# Reading a nanobody interface, substitution by substitution

The target is a phage gp6-like head-tail connector protein from Proteiniclasticum; the sequence shown may be a single domain of it. The binder is a nanobody, a single antibody domain that meets its target mainly through three loops, CDR1, CDR2 and CDR3. Residues are numbered sequentially along each chain.

Target sequence: MSLKNEPIQYLPMAKDRINVTFSHRDEDIKRMIAEAMVKIRAWVGQIDFDPESDVSDTVGILANEMLLDYVRYKWNGSGQYFMQEHRPAILTLQMEVAKRDKKK

Starting nanobody: QVQLVESGGGLVQAGGSLRLSCAASGSFSNVILRGWYRQAPGKQRELVAAILKSGYKKYADSVKGRFTISRDNAKNTVYLQMNSLKPGDTAVYYCNLLTIEGVSLVDYWGQGTQVTVSS

Structure prediction before any mutation:
Amino acid sequence: MSLKNEPIQYLPMAKDRINVTFSHRDEDIKRMIAEAMVKIRAWVGQIDFDPESDVSDTVGILANEMLLDYVRYKWNGSGQYFMQEHRPAILTLQMEVAKRDKKK
Amino acid sequence: QVQLVESGGGLVQAGGSLRLSCAASGSFSNVILRGWYRQAPGKQRELVAAILKSGYKKYADSVKGRFTISRDNAKNTVYLQMNSLKPGDTAVYYCNLLTIEGVSLVDYWGQGTQVTVSS
């Protein structure tokens, strides 16, 4: 079963990232995950989100880590600072997406 | 400059256990993952396990259920607990650190530690 690009796929990882064990905020966290997907695509272009991306999938690995950090920032009320504090990571992901699209 | 120092390798009988350690020192930032790779004679280097910045863990199919990667961020150290070792696990094990430096991905590698599993 493939649930790539589905926020629910990331919920356990996101909760672990922010040290949450309760469930009454799960819908809020899923909304933050969905927002992360929209924002990251706006910054770097069309990518798939798959928490099971292989380590050799550089775009997938970088996207997963960025998504989880974005959720952490939103959870902590710091979402407005994410882009400026992660500019190197965003630029790196943009470059990796461009390399992927060129087919080496 | 970044240095990775592996330890904990050696000779062990099949069915036994070893714990590898890899301490990172020097100036680095934007860690993406820490990993363990291995290379047996005549074969290509292959991923054994990785732990991502988020804490998510990935394993090669051949080691799932037997090996466990973990880390201690305060010590900048990553560990590989290897249980139920088989002769096929014999290899040089290398630790890896993947970082973003500027806008580039940079890999750092240790010198390797020999693991030999006798039958």

All structures and binding outcomes described here are computed by models; none has been measured.

The modelled site on the target combines helices with a loop running from Pro51 to Val55. In the starting design, CDR3 supplies much of the greasy contact: the binder's Ile100, Val103 and Leu105 lie against target residues including Leu62, Ala89, Leu91, Thr92 and Met95. CDR1 adds Ile32, against target Leu62. CDR2 is more polar. Its Ser54 hydrogen-bonds to target Glu65, Lys53 forms a salt bridge with Asp69, Tyr56 reaches Met13 and Glu52, and Lys58 bonds to the loop's backbone. Leu52 touches Glu65, while framework Leu47 meets Val55.

Each step below is compared with the reference, the best design so far. Before reading on from a heading, try to guess the result.

## Step 1: Leu52 to Ser and Leu105 to Lys

In the Leu52 to Ser, Leu105 to Lys variant, recognition of the target is predicted to be much poorer, so the reference stays. Leu52 sits against target Glu65, and Leu105 nestles among Thr58, Leu62, Thr92 and Glu96. The model finds no reliable placement for either replacement. Lys105 probably suits the greasy part of this site badly because it brings a charge, though the pair cannot be separated.

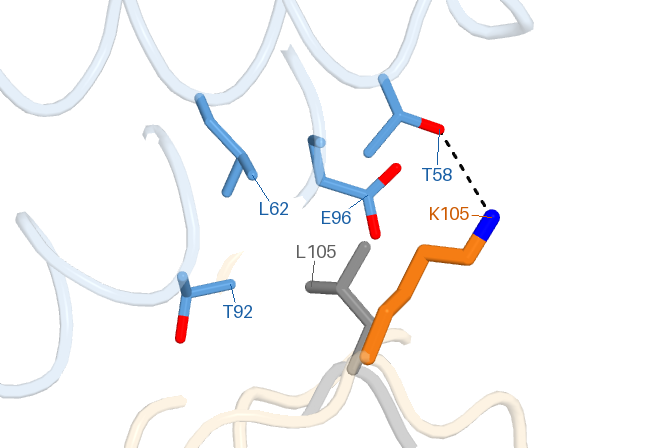
Leu105 to Lys in close-up, with the old side chain gray, the new one orange and target residues Thr58, Leu62, Thr92 and Glu96 blue. Each close-up shows one of several predicted models, with close polar atoms joined by dashes; the text goes by what most predictions agree on, which may be fewer bonds.

## Step 2: Leu52 to Ile and Ile100 to Thr

The Leu52 to Ile, Ile100 to Thr double substitution is predicted to compromise affinity severely, and the reference is kept. Binder Ile100 rests on target Ala89 and Thr92, while Leu52 again starts against Glu65. Neither new contact can be modelled with confidence. Thr100 is more polar than Ile, a plausible handicap beside Ala89; Ile52 remains hydrophobic, so its share of the loss is unclear.

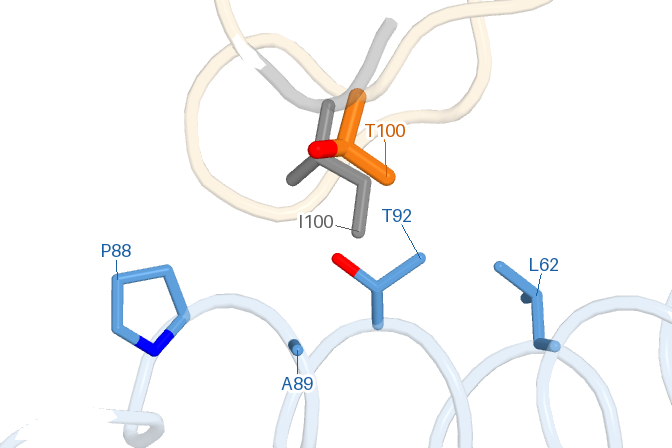
Ile100 to Thr in close-up, near target residues Leu62, Pro88, Ala89 and Thr92.

## Step 3: Ile32 to Leu and Val103 to Thr

With Ile32 to Leu and Val103 to Thr, the binder may well bind the target less avidly, according to the prediction. The drop is plain, and the reference is unchanged. Ile32 covers target Leu62. Val103 lies against Leu91 and Met95, and its backbone hydrogen-bonds to Thr92. The variant's contacts remain uncertain. Thr103 would put a more polar side chain beside two hydrophobic residues, which may contribute.

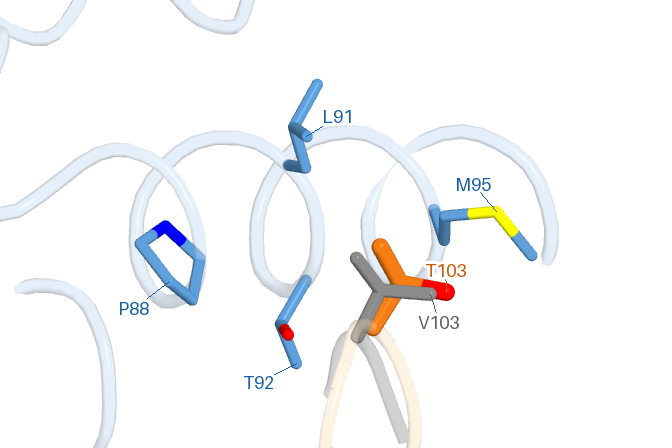
Val103 to Thr in close-up, near target residues Pro88, Leu91, Thr92 and Met95.

## Step 4: Lys53 to Gly and Tyr56 to Gly

Introducing Lys53 to Gly and Tyr56 to Gly into the binder raises its predicted affinity for the target. This variant becomes the new reference.

Lys53 gives up its salt bridge with target Asp69, but Gly53 offers a backbone hydrogen bond to Glu65. Gly56 has no steady contact, so Tyr56's links to Met13 and Glu52 disappear. Elsewhere, Ile100 gains contact with Pro88 and Leu105 loses Thr58. These changes do not clearly explain the gain, nor show which glycine matters.

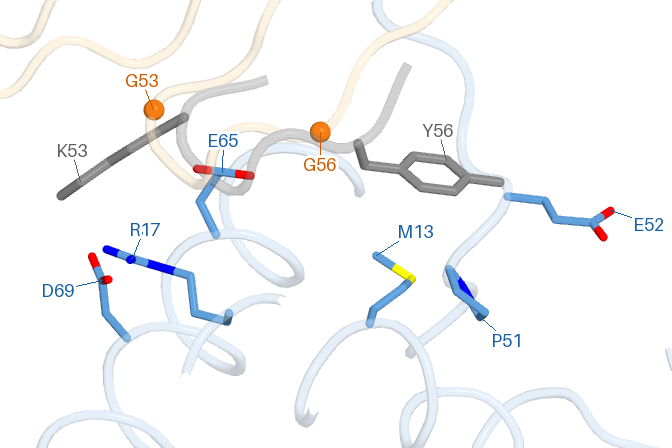
Lys53 to Gly and Tyr56 to Gly in close-up, near target residues Met13, Arg17, Pro51, Glu52, Glu65 and Asp69.

## Step 5: Leu33 to Pro and Gly102 to Arg

Judged against the reference, Leu33 to Pro with Gly102 to Arg confers greatly diminished binding in the prediction. The glycine-bearing design from the previous step remains the reference. Its Leu33 meets target Val55, and Gly102 makes only slight contact with Pro88 and Thr92. The model cannot place the replacements reliably. Arg102 adds both bulk and charge where Gly has no side chain, a possible source of trouble, but Pro33 could be responsible instead.

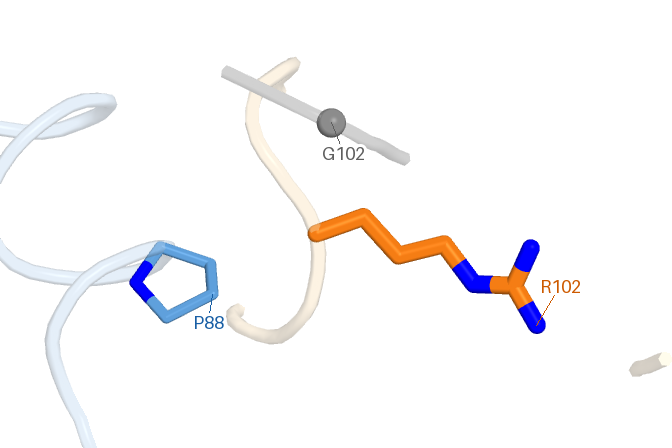
Gly102 to Arg in close-up, near target Pro88.

## Step 6: Ser54 to Gln and Lys58 to Tyr

The likely effect of Ser54 to Gln and Lys58 to Tyr is that predicted binding gets much weaker, leaving the reference in place. Ser54 hydrogen-bonds to target Glu65 through both backbone and side chain. The side chain of Lys58 bonds to the backbone of Ser53. Neither arrangement is confidently retained. Gln54 is still polar but larger than Ser, so a tight fit beside Glu65 may be one difficulty.

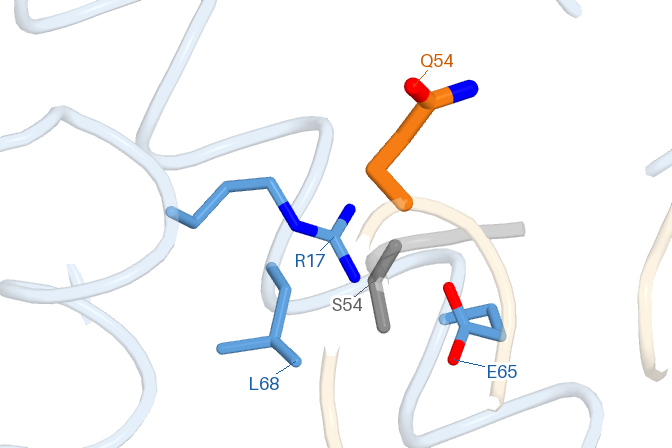
Ser54 to Gln in close-up, near target residues Arg17, Glu65 and Leu68.

## Step 7: Asn30 to Val and Ile32 to Tyr

In the Asn30 to Val, Ile32 to Tyr variant, predicted recognition of the target is far poorer; the reference does not change. Asn30 only grazes target Pro88, whereas Ile32 sits firmly on Leu62. No dependable contacts emerge for the new pair. Tyr32 is larger and more polar than Ile, which may spoil the fit at Leu62, although Val30 changes at the same time.

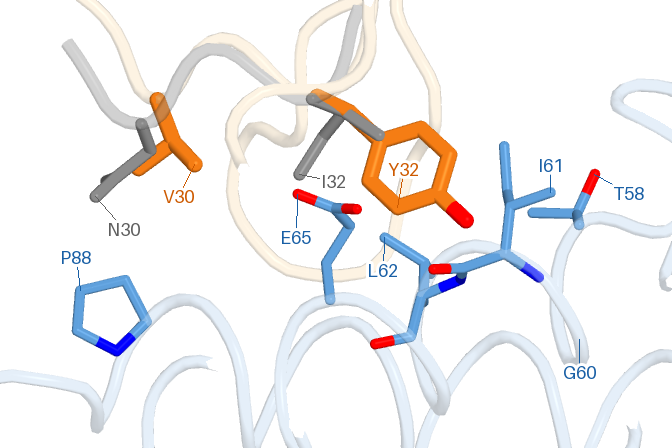
Asn30 to Val and Ile32 to Tyr, laid onto the earlier design's pose, near target residues Thr58, Gly60, Ile61, Leu62, Glu65 and Pro88.

## Step 8: Ser54 to Lys and Ile100 to Arg

The Ser54 to Lys, Ile100 to Arg substitutions strongly compromise predicted affinity for the target, so neither is carried forward. Ser54 holds its hydrogen bonds to Glu65, and Ile100 now covers Pro88, Ala89 and Thr92. The replacements lack a trustworthy pose. Lys54 has the opposite charge to Glu65, yet that does not rescue the pair; a charged Arg100 beside Pro88 and Ala89 is a likely liability.

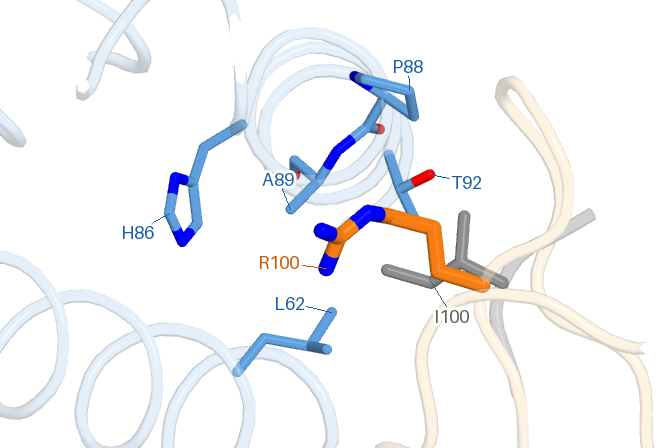
Ile100 to Arg, laid onto the earlier design's pose, near target residues Leu62, His86, Pro88, Ala89 and Thr92.

## Step 9: Asn30 to Lys and Leu52 to Phe

With Asn30 to Lys and Leu52 to Phe, the binder may well bind the target more avidly, the model predicts. Both substitutions enter the new reference.

Asn30 had little more than a glancing contact with Pro88. Lys30 forms a salt bridge with target Asp69, the partner Lys53 once had, and lies against Ala89. Leu52 had only slight contact with Glu65; Phe52 rests on both Ile61 and Glu65. The added charge pairing and larger hydrophobic surface plausibly help, but their shares are unknown.

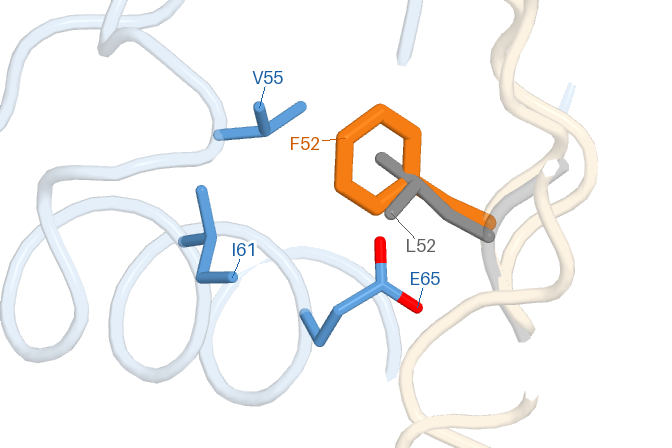
Leu52 to Phe in close-up, near target residues Val55, Ile61 and Glu65.

## Step 10: Ile32 to Leu and Ser54 to Gly

Introducing Ile32 to Leu and Ser54 to Gly into the binder greatly lowers its predicted affinity for the target, and the reference stands. Ile32 still meets Leu62. Ser54 bonds to Glu65 and also touches Leu68. Gly54 has no side chain with which to keep the side-chain hydrogen bond, a likely cost. Leu32 comes along again, however, and the variant's pose is not dependable.

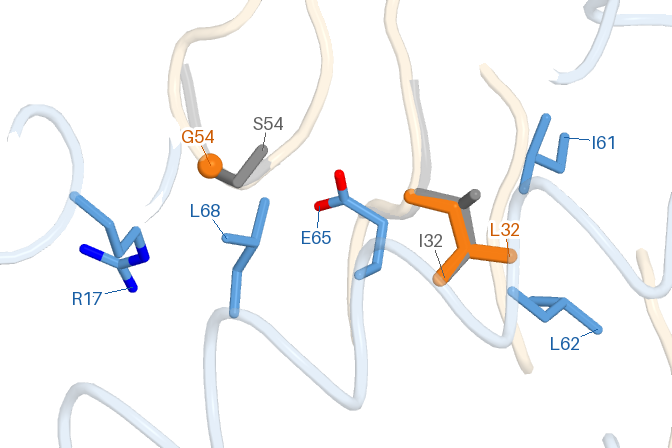
Ile32 to Leu and Ser54 to Gly, laid onto the earlier design's pose, near target residues Arg17, Ile61, Leu62, Glu65 and Leu68.

## Step 11: Lys30 to Arg and Phe52 to Ile

Judged against the reference, Lys30 to Arg with Phe52 to Ile confers much diminished predicted binding. Lys30 and Phe52 are retained. Lys30 pairs with target Asp69 and touches Ala89, while Phe52 covers Ile61 and Glu65. The new contacts cannot be assigned confidently. Arg30 keeps the positive charge, so charge alone does not account for the loss. Ile52 lacks Phe's aromatic ring, which may matter.

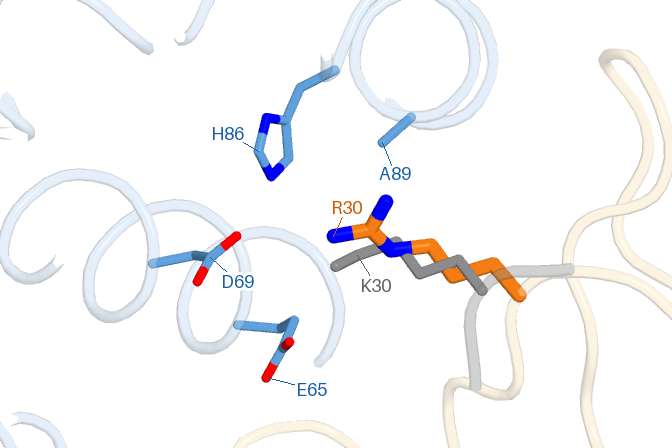
Lys30 to Arg in close-up, near target residues Glu65, Asp69, His86 and Ala89.

## Step 12: Gly53 to Arg and Gly102 to Ser

The likely effect of Gly53 to Arg and Gly102 to Ser is a much weaker predicted interaction, and both glycines stay in the reference. Gly53 bonds to target Glu65 through its backbone; Gly102 lies lightly near Pro88 and Thr92. The model gives no firm view of either new side chain. Arg53 adds considerable bulk beside an already occupied site, a possible reason, but Ser102 cannot be excluded.

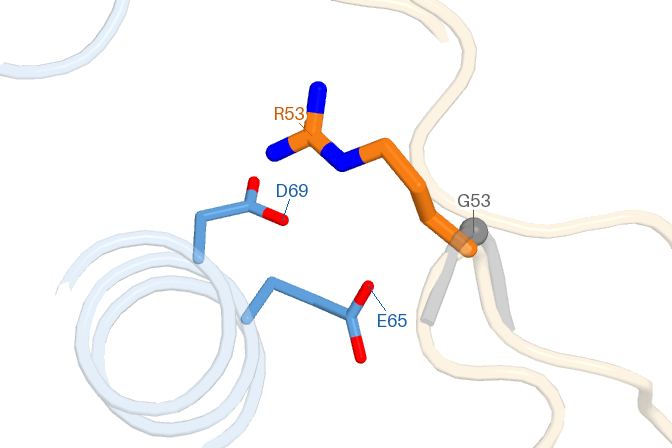
Gly53 to Arg, laid onto the earlier design's pose, near target residues Glu65 and Asp69.

## Step 13: Phe52 to Tyr and Leu105 to Met

In the Phe52 to Tyr, Leu105 to Met variant, recognition of the target is predicted to be far poorer. The reference remains as it was. Phe52 lies on Ile61 and Glu65, and Leu105 on Thr58, Leu62, Thr92 and Glu96. Both replacements are conservative, yet neither is placed with confidence. Tyr52 adds a polar hydroxyl to the ring, perhaps unwelcome near Ile61; the contacts do not settle the matter.

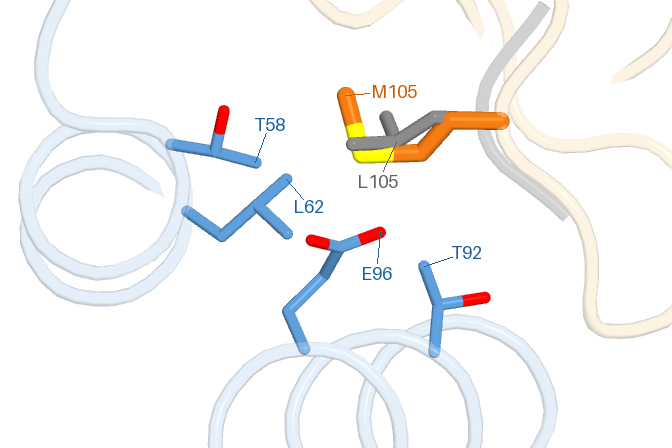
Leu105 to Met in close-up, near target residues Thr58, Leu62, Thr92 and Glu96.

## Step 14: Ser29 to Tyr and Gly56 to Tyr

The Ser29 to Tyr, Gly56 to Tyr double substitution boosts predicted affinity for the target and becomes the new reference.

Neither Ser29 nor Gly56 has a steady target contact. Tyr29 settles against Pro88, while Tyr56 restores the starting design's contact with Met13 and hydrogen bond to Glu52. Aromatic surface at two formerly idle positions is a reasonable explanation, though the two tyrosines are not tested separately. Gly53 remains in place.

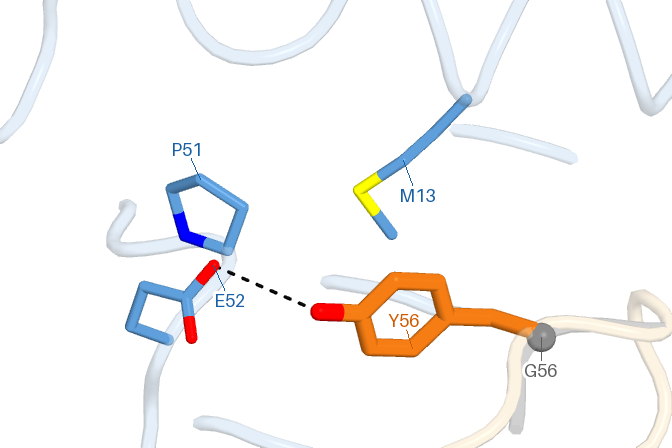
Gly56 to Tyr in close-up, near target residues Met13, Pro51 and Glu52.

## Step 15: Ser54 to Thr and Tyr56 to Asp

With Ser54 to Thr and Tyr56 to Asp, the binder may well bind the target far less avidly, by the model's estimate. The reference keeps Ser54 and Tyr56. Ser54 bonds to Glu65 and touches Leu68; Tyr56 joins Met13 and Glu52. No secure pose supports the replacements. Asp56 would bring a negative charge towards negatively charged Glu52, a likely drawback, while the effect of Thr54 remains unresolved.

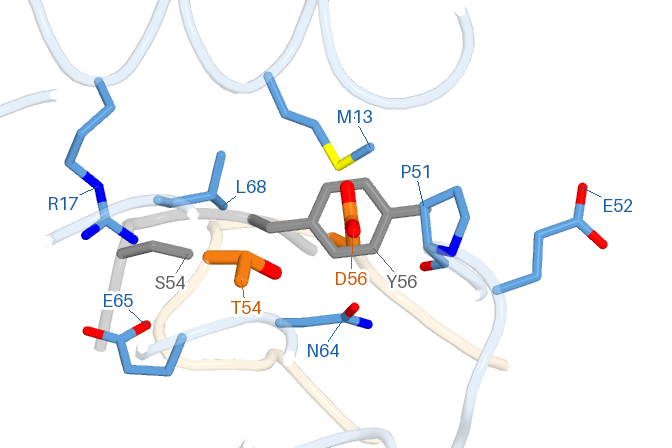
Ser54 to Thr and Tyr56 to Asp in close-up, near target residues Met13, Arg17, Pro51, Glu52, Asn64, Glu65 and Leu68.

## Step 16: Leu98 to Thr and Gly102 to Met

Introducing Leu98 to Thr and Gly102 to Met into the binder sharply lowers its predicted affinity for the target, and the reference is unchanged. Leu98's slight contact with Ile61 vanishes, while Met102 stays only loosely near Pro88 and Thr92.

The larger differences lie elsewhere. Lys30 and Ile32 gain contact with Glu65, but Phe52 loses it, as do the backbone hydrogen bonds from Gly53 and Ser54. Gly53 bonds to Arg17 instead. Losing this CDR2 grip on Glu65 may explain the decline.

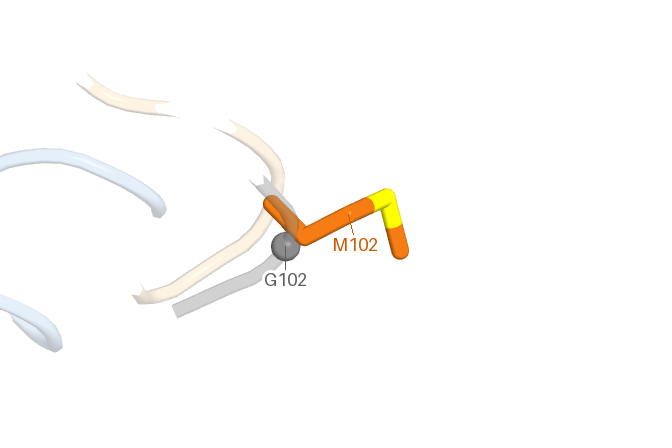
Gly102 to Met in close-up, with no target residue close enough to be drawn.

## The final design

The overall best is the design from Step 14. It differs from the start by Ser29 to Tyr, Asn30 to Lys, Leu52 to Phe and Lys53 to Gly, with Tyr56 restored. It is predicted to bind far better than the starting design, and its modelled interface is confident.

Final nanobody: QVQLVESGGGLVQAGGSLRLSCAASGSFYKVILRGWYRQAPGKQRELVAAIFGSGYKKYADSVKGRFTISRDNAKNTVYLQMNSLKPGDTAVYYCNLLTIEGVSLVDYWGQGTQVTVSS

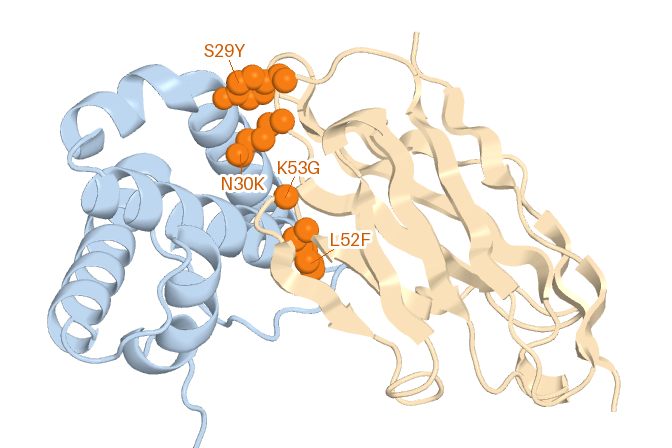
The whole final complex, with the target pale blue, the binder pale orange and side chains that differ from the start shown as orange spheres.

## What this target wants from a binder

The predictions favor a hydrophobic core framed by selective polar contacts. In CDR3, they favor keeping Ile100, Val103 and Leu105 against the target's helices. Polar or charged replacements fare poorly, and even Met105 appears in a losing pair. Ile32 is also best kept: both Leu and Tyr occur only in weaker variants, always with another substitution.

In CDR2, Phe52 is the favored choice over Ile or Tyr, suggesting a need for nonpolar aromatic surface near Ile61. Ser54 deserves particular caution, since Gln, Lys, Gly and Thr all accompany large losses. A small side chain able to hydrogen-bond to Glu65 seems to suit this spot. Gly53 contributes through its backbone, and Arg there looks unhelpful. Tyr56 offers useful contacts with Met13 and Glu52, while Asp56 risks charge repulsion. Yet Gly56 also appears in an improved pair, so Tyr56 is not indispensable in every context.

At the edge of the site, Lys30 pairs with Asp69 and Tyr29 covers Pro88. Arg30 is not a proven substitute, despite its matching charge. Gly102 is best left alone, as Arg, Ser and Met all feature in much weaker variants. Leu33 and Lys58 also merit keeping, with less evidence behind them. Because substitutions come in pairs, these are preferences to test individually, not settled rules.